Researcher: The target is a lytic transglycosylase from Stenotrophomonas, possibly a single domain of it.

Target sequence: MTELHYCDFWFSAKKSARNIINESEAKSRHENHARYTVLVGSTTTPSAIVDVLLGKDMIGVDFLDEHLRERLTYQFQRVASDKLFLSMVVHREFTGKSDNVAKGTCYIFNEDGRLTIIKEAFSPHHLEECSTTHDPIGNYEPVPVFGHYSGLIAEER

Starting minibinder: MKSFSELFSDDEKKAFSEASKLSVELQQLIAEDSNNAGQLKKILKRINQLKKIFKKSDNEEFKIIGKSLIFNLEKDSEQVSVIIEEKKK

Structure prediction before any mutation:
């Protein structure tokens, strides 16, 4: 099973966790809809970060590359008491080994099947947009029980 | 297939642009380890203005996108707040 750790925040620019907390504290925050962060695999080089903000009806997921850069992010909105919808996905390509984003693609999913795709390049700066359709069924997930985040951190969607 | 300009008004696109600008400003404050509480306060006012614009809209796609953008802006703002608190000590 994938090793899980918990903290207050992952500082993306500092590539480090703030304030590691134990499982009991993290579970209490989960149950009370207080904010906590899950570090997947490692406290120092996690493969993914899960920001749990159920009190704001949102869960964010960041997938990190070998340089701890946010290569893929998911934003889940809570749309019913036990139902999350993956409403936004951002894929990033970086310049060499730097944190500078070369290209970003943002996917914005509507529950009715509309999909908006926004592509941005930064050298030279260029913005393209289009819209199309998707089958929204694959974007739903149940609200996780504490400790069970596999549905949220699945990259195959 | 519809283009972005066909889905959103000029005012809605300005709101997306403002969210992007706020994100860049916050990421720069985080990267610089800045203790500029005044700048954060101005950013928070701008986030609240955006939040109201997204909430009041009749365009459901704009509102859904707006929720995701606000979530990220509020997350980044919290990180700047922590930096500022640390520098007071």
């Amino acid at each position: 099973m994938t090793e899980l750790h918990y903290c207050d925040f992952w500082f993306s620019a500092k590539k480090s966790a703030r304030n590691i907390i134990n499982e009991s504290e993290a579970k209490s925050r989960h149950e009370n809809h207080a904010r906590y962060t899950v570090l997947v695999g490692s406290t120092t080089t996690p493969s993914a970060i899960v920001d749990v903000l159920l009190g704001k009806d949102m869960i964010g997921v960041d997938f990190l590359d070998e340089h701890l850069r946010e290569r893929l992010t998911y934003q889940f909105q809570r749309v019913a008491s036990d139902k999350l919808f993956l409403s936004m996905v951002v894929h990033r390509e970086f310049t060499g080994k730097s944190d500078n984003v070369a290209k970003g693609t943002c996917y914005i999913f509507n529950e009715d099947g509309r999909l908006t795709i926004i592509k941005e390049a930064f050298s030279p700066h260029h913005l393209e947009e289009c819209s199309t359709t998707h089958d929204p069924i694959g974007n739903y997930e149940p609200v996780p029980v504490f400790g069970h985040y596999s549905g949220l951190i699945a990259e195959e969607r | 297939m519809k283009s972005f300009s066909e889905l959103f008004s000029d005012d809605e696109k300005k709101a997306f642009s403002e969210a992007s600008k706020l994100s860049v400003e916050l990421q720069q404050l985080i990267a610089e380890d800045s203790n500029n509480a005044g700048q954060l306060k101005k950013i928070l006012k701008r986030i609240n203005q955006l939040k109201k614009i997204f909430k009041k809209s009749d365009n459901e796609e704009f509102k859904i996108i707006g929720k995701s953008l606000i979530f990220n802006l509020e997350k980044d703002s919290e990180q700047v707040s922590v930096i500022i608190e640390e520098k007071k000590k």

Modeller: Every structure and outcome here is a computer prediction, and none is a measurement.

Researcher: In a binder loop, Phe4 rests against the target's Glu129. What does F4K do?

Modeller: Predicted affinity is higher, making this the best design so far. Lys4 has no steady contact, but the binder's Leu7 gains a backbone hydrogen bond to Glu129 and its Ile30 meets target Phe11. Binder Lys75 loses its salt bridge to target Asp62. Any benefit seems indirect, perhaps from the loop settling differently.

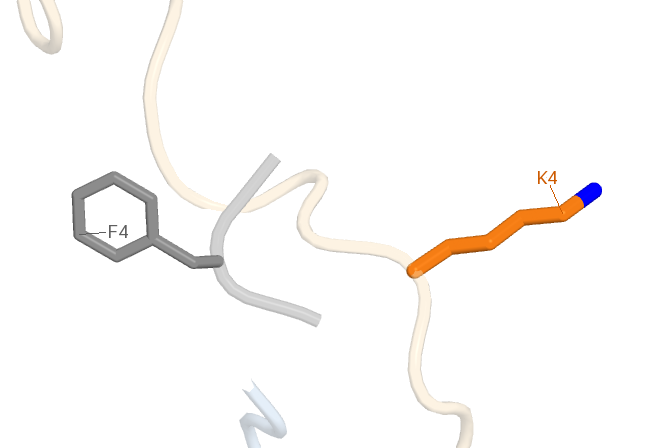
F4K, with the old binder laid onto the new pose and no target residue near enough to draw; close-ups show old side chains gray, new ones orange and target residues blue. In every panel, a dashed line is a polar contact in that particular model; some don't hold up in repeat predictions, and the text doesn't count them.

Researcher: Keeping Lys4, what about K2G, F8Q, F71Y and E74T? On the target, Lys2 grazes Glu128 and Glu129, and Phe8 contacts Ile118. From helix 3, Phe71 covers Asp51, Leu53 and Met58, while Glu74 pairs with Lys56.

Modeller: This variant is less likely to bind, by the model. The pose shifts, Tyr71 lies against target Met58 and Gln75, and the other new residues make no steady contact. Losing a hydrophobic contact and a salt bridge could both cost something, but the mutations can't be judged separately.

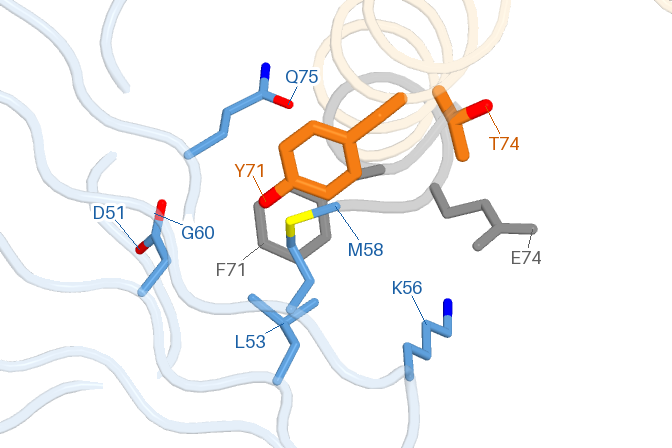
F71Y and E74T with target Asp51, Leu53, Lys56, Met58 and Gln75.

Researcher: And E61R with F71M? Phe71 sits as before. The binder's Glu61 leans on target Ile108 and Thr116, hydrogen-bonds to that threonine and forms a salt bridge with Arg114.

Modeller: The pair lowers predicted affinity. Met71 keeps target Leu53 and Met58, while Arg61 trades the Arg114 bridge for one with Glu129 and loses the hydrogen bond. A positive charge may suit the area around Arg114 poorly, though the methionine could also be responsible.

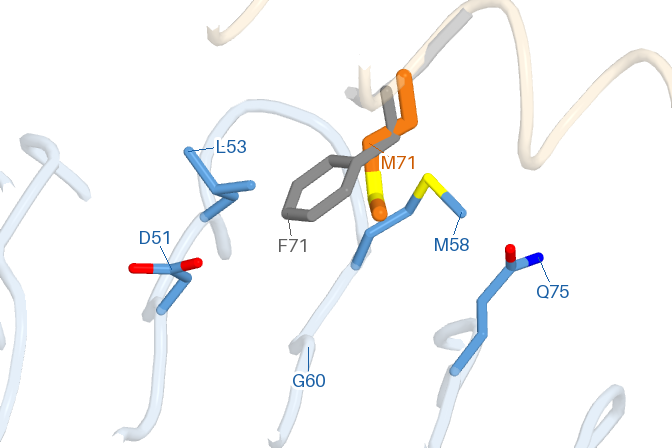
F71M with target Asp51, Leu53, Met58 and Gln75.

Researcher: What of S3E, S5T, D33G and E60Y? The binder's two serines skim the target around Leu127, its Asp33 forms a salt bridge with target Lys14, and its Glu60 just reaches Asn110 and Arg114.

Modeller: Predicted affinity is far lower, and no reliable pose emerges, so there are no new contacts to read. Glycine cannot keep the Lys14 bridge and may loosen its loop, but that is only one possible cause.

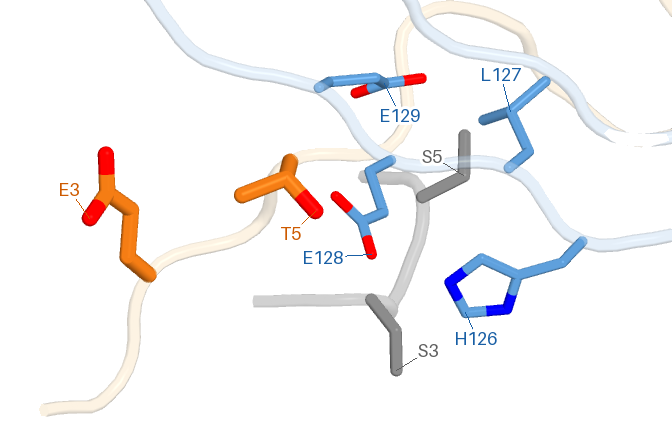
S3E and S5T, laid onto the earlier design's pose, with target His126, Leu127, Glu128 and Glu129.

Researcher: Suppose the mutations are S5K, I64V, Q79E and I83L. Ser5 brushes target Leu127 and Glu129. Along helix 3, Ile64 meets the target's Ser87 and Ile108, Gln79 lies on its Phe9 and Phe11, and Ile83 grazes its Arg18.

Modeller: Predicted affinity is about the same, so none is kept. Val64 retains its neighbours, adding target Met88 and a backbone hydrogen bond to Gln75. Glu79 stays on both phenylalanines, while Lys5 and Leu83 make little or no contact. Similar shapes probably preserve the packing.

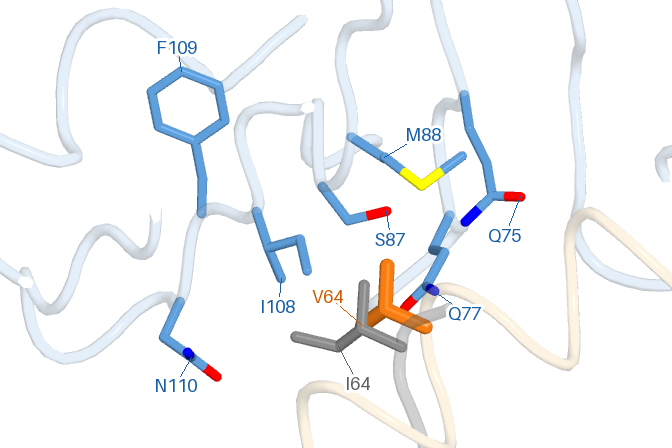
I64V with target Gln75, Ser87, Met88 and Ile108.

Researcher: How does K2R fare alone? The binder's Lys2 is only just in reach of target Glu128 and Glu129.

Modeller: By the model, it is about as likely to bind, and Lys2 stays. Arg2 merely brushes Glu129, as might be expected when one positive side chain replaces another at the fringe.

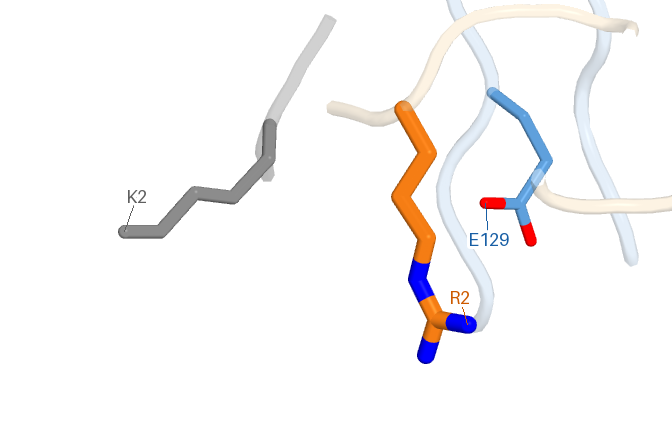
K2R beside target Glu129, with the old binder laid onto the new pose.

Researcher: Then I65R with E78H? Binder Ile65 sits on target Met88 and Ile108. Binder Glu78 touches Phe9 and forms a salt bridge with Arg35.

Modeller: There is no real change in predicted affinity, and neither is adopted. Arg65 lies along target Ile108 and Ile118, probably using the hydrocarbon part of its side chain. His78 touches Arg35 without a salt bridge. Binder Lys75 regains target Asp62, which may offset the losses.

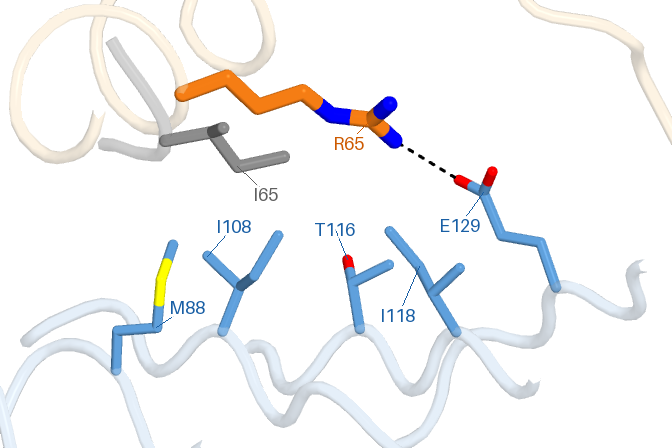
I65R with target Met88, Ile108 and Ile118.

Researcher: What happens with S3D and I30Y? Ser3 skims the target from His126 to Glu128, and Ile30, in helix 1, rests on target Phe11.

Modeller: The model makes this variant less likely to bind. Tyr30 still meets Phe11, Asp3 has no steady partner, and binder Leu7 loses its hydrogen bond to Glu129. An acid may be unwelcome near the target's glutamates, or tyrosine may be too bulky.

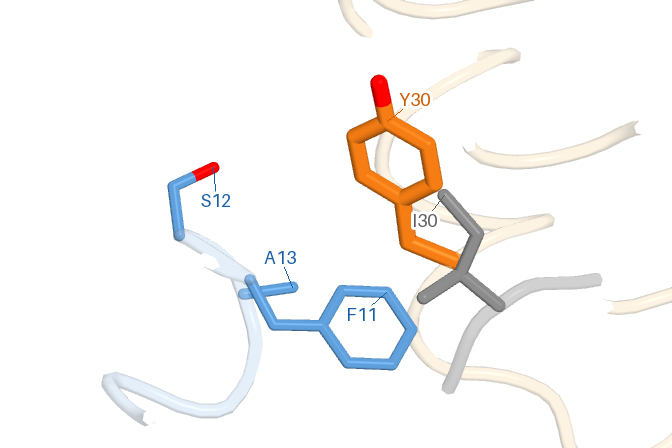
I30Y with target Phe11, Ser12 and Ala13.

Researcher: Consider K2H, Q27L, E61L and I83Q. Binder Glu61 has its bonds to target Arg114 and Thr116. The rest touch lightly: Lys2 at the target's Glu128 and Glu129, Gln27 at its Ser12 and Ala13, and Ile83 at its Arg18.

Modeller: Predicted affinity falls. Leu61 keeps the packing on target Ile108 and Thr116 but can make neither polar bond, and the others make little or no contact. Both variants replacing Glu61 fare worse, suggesting that its acid helps in this pose, though neither changes it alone.

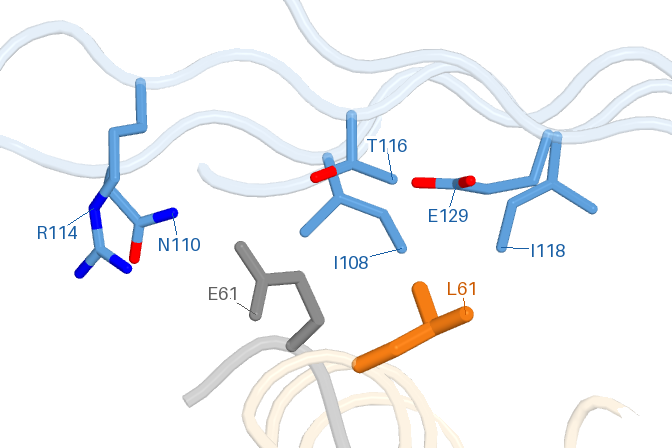
E61L with target Ile108, Arg114 and Thr116.

Researcher: And E60Y by itself? The binder's Glu60 has only glancing contact with target Asn110 and Arg114.

Modeller: It is less likely to bind, by the model. The binder takes a different pose, with Tyr60 faintly touching target Phe11 and Ala13. The glutamate may help orient the binder through its charge. This mutation could account for part of the larger drop when it came with S3E, S5T and D33G.

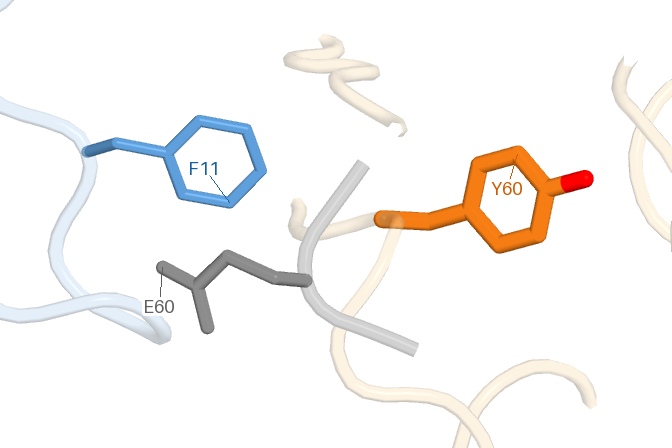
E60Y near target Phe11, with the old binder laid onto the new pose.

Researcher: What about Q27L, I64G, K75D and V82Y? On the target, Gln27 grazes Ser12 and Ala13, Ile64 contacts Ser87 and Ile108, Lys75 pairs with Asp51, and Val82 rests on Phe9.

Modeller: Predicted affinity hardly moves, so these are left behind. Leu27 remains peripheral and Gly64 loses contact. Asp75 bridges to target Arg35 but sits near the like charge of Asp51. Tyr82 spreads over target Phe9, Phe11 and Arg18 and hydrogen-bonds to Asp8. Gains and losses may cancel.

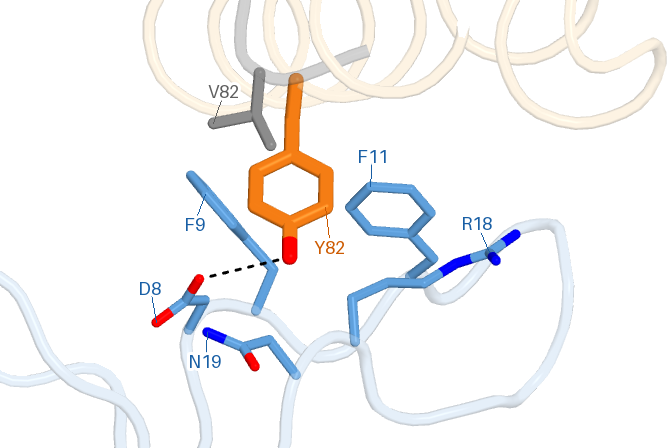
V82Y with target Asp8, Phe9, Phe11 and Arg18.

Researcher: Take E6G with Q79M. The binder's Glu6 just touches target Glu129, and its Gln79 lies across Phe9 and Phe11.

Modeller: This one is more likely to bind, by the model, and becomes the best design so far. The new residues keep the same neighbours, while binder Leu7 loses its hydrogen bond and binder Lys51 nears the like-charged target Lys56. Methionine plausibly suits aromatic rings better than an amide does, and glycine removes an acid near Glu129. Either could be the cause.

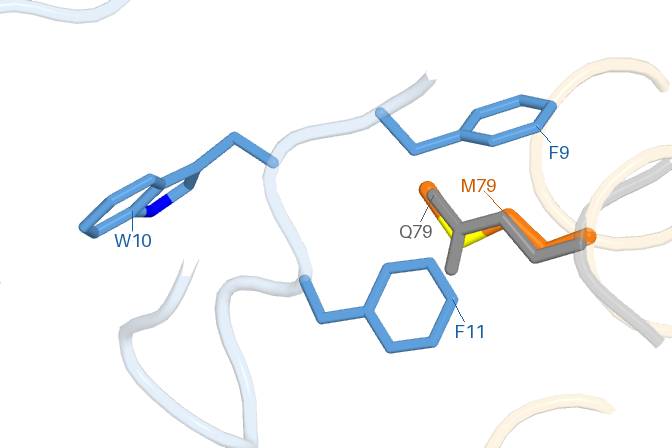
Q79M with target Phe9, Trp10 and Phe11.

Researcher: With those carried forward, what do L7V and E86L do? Binder Leu7 lies against target Glu129, and binder Glu86 forms a salt bridge with Arg18.

Modeller: They bring predicted affinity down. Val7 only grazes target Ser131, and Leu86 scarcely reaches Arg18. The shorter side chain, the missing charge or both probably explain it.

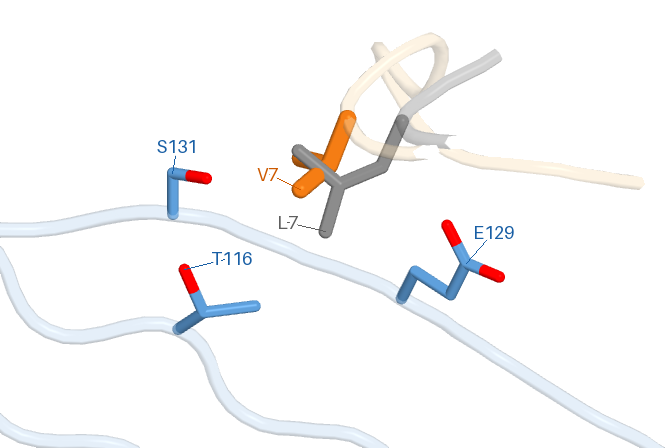
L7V with target Thr116, Glu129 and Ser131.

Researcher: And S17T? Ser17, in the binder's helix 1, has no steady target contact.

Modeller: Predicted affinity is essentially unchanged, and serine stays. Thr17 finds no partner either, so the added methyl group seems to matter little in this pose.

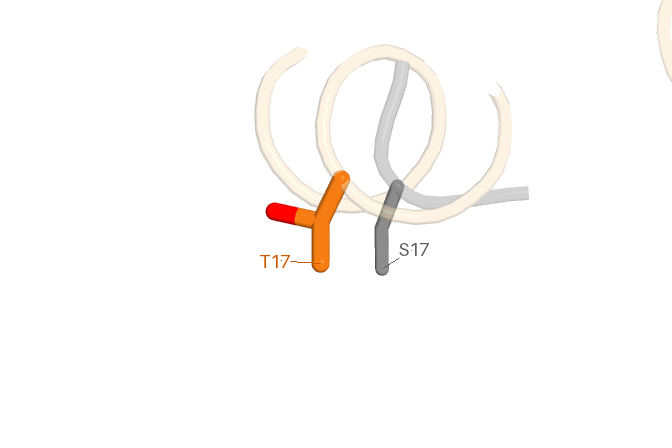
S17T, with no target residue near enough to draw.

Researcher: What about F8Y, F16Y, S68P and F71G? Phe8 now only brushes target Ile118, and Phe16 has no steady contact. Ser68 hydrogen-bonds to the target's Gln75 and touches its Met88, while Phe71 covers its Asp51, Leu53 and Met58.

Modeller: By the model, this variant is far more likely to bind, and it is now the best design so far. The pose shifts. Tyr8 lies on target Ile118 and Glu129, with a backbone hydrogen bond to the latter, and Tyr16 covers Ile118 and Leu127. Pro68 sits on target Met88 and Ile108, with a backbone hydrogen bond to Gln75, while Gly71 makes little contact. Binder Lys13 also reaches Leu127, and binder Ser17 hydrogen-bonds to target Glu120 and His125.

Proline and glycine usually destabilize helices, but here they may let helix 3 reseat so that helix 1 engages more fully. No single mutation can be credited.

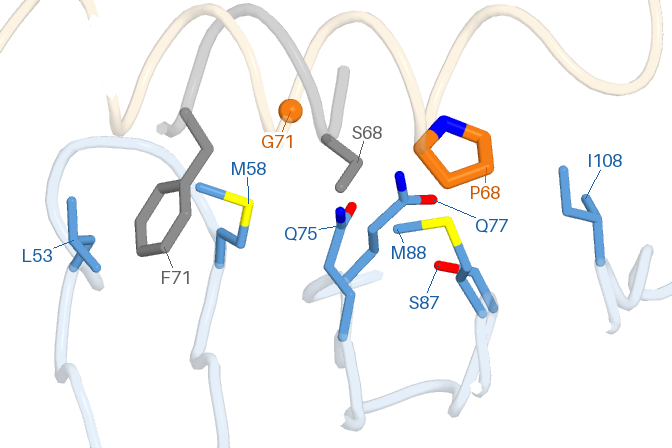
S68P and F71G with target Leu53, Met58, Gln75, Met88 and Ile108.

Researcher: On that design, what of S3K, K67Q, P68E and E86Y? Ser3 has no steady partner. On the target, Lys67 touches Gln77, Pro68 contacts Gln75, Met88 and Ile108, and Glu86 pairs with Arg18.

Modeller: Predicted affinity drops sharply, with no dependable pose. Glutamate would put a charge against hydrophobic Met88 and Ile108, and tyrosine cannot keep the Arg18 salt bridge. Both are plausible causes, and neither is isolated.

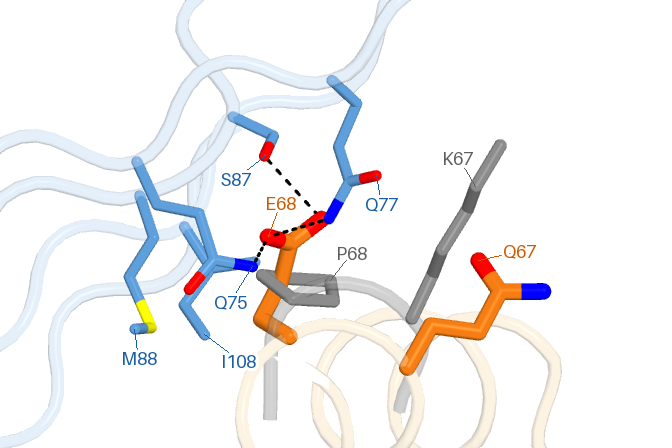
P68E and K67Q with target Gln75, Gln77, Met88 and Ile108.

Researcher: Which design is best overall?

Modeller: The one carrying F4K, E6G, F8Y, F16Y, S68P, F71G and Q79M. Its predicted affinity is far higher than the starting design's, and its interface is modelled with confidence.

Final sequence: MKSKSGLYSDDEKKAYSEASKLSVELQQLIAEDSNNAGQLKKILKRINQLKKIFKKSDNEEFKIIGKPLIGNLEKDSEMVSVIIEEKKK

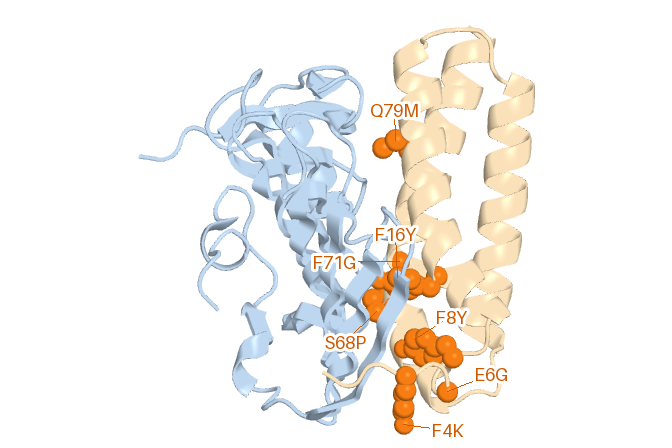
The whole final complex, with the target pale blue, the binder pale orange and side chains that differ from the start as orange spheres.

Researcher: So what does this target want from a binder?

Modeller: The predictions favor covering the hydrophobic patches on its strands, though most evidence comes from grouped mutations. Binder Tyr8 and Tyr16 supply aromatic rings around target Ile118, Leu127 and Glu129, with Leu7 alongside. Binder Ile65 and Pro68 offer compact nonpolar surfaces around target Ile108 and Met88. Binder Ile30, Met79 and Val82 do similar work at target Phe9 and Phe11.

Around those patches, they favor matched polar partners: acids at binder positions 33 and 86 for target Lys14 and Arg18, lysine at 75 for Asp51 and Asp62, and serine at 17 for Glu120 and His125. A large side chain at 71 is dispensable in the final pose.

The clearest thing to avoid is tyrosine at binder position 60, which lowers predicted affinity on its own. More tentatively, avoid a charge at 68, a shorter side chain at 7, and removing the acids at 33, 86 or, at least in the earlier pose, 61.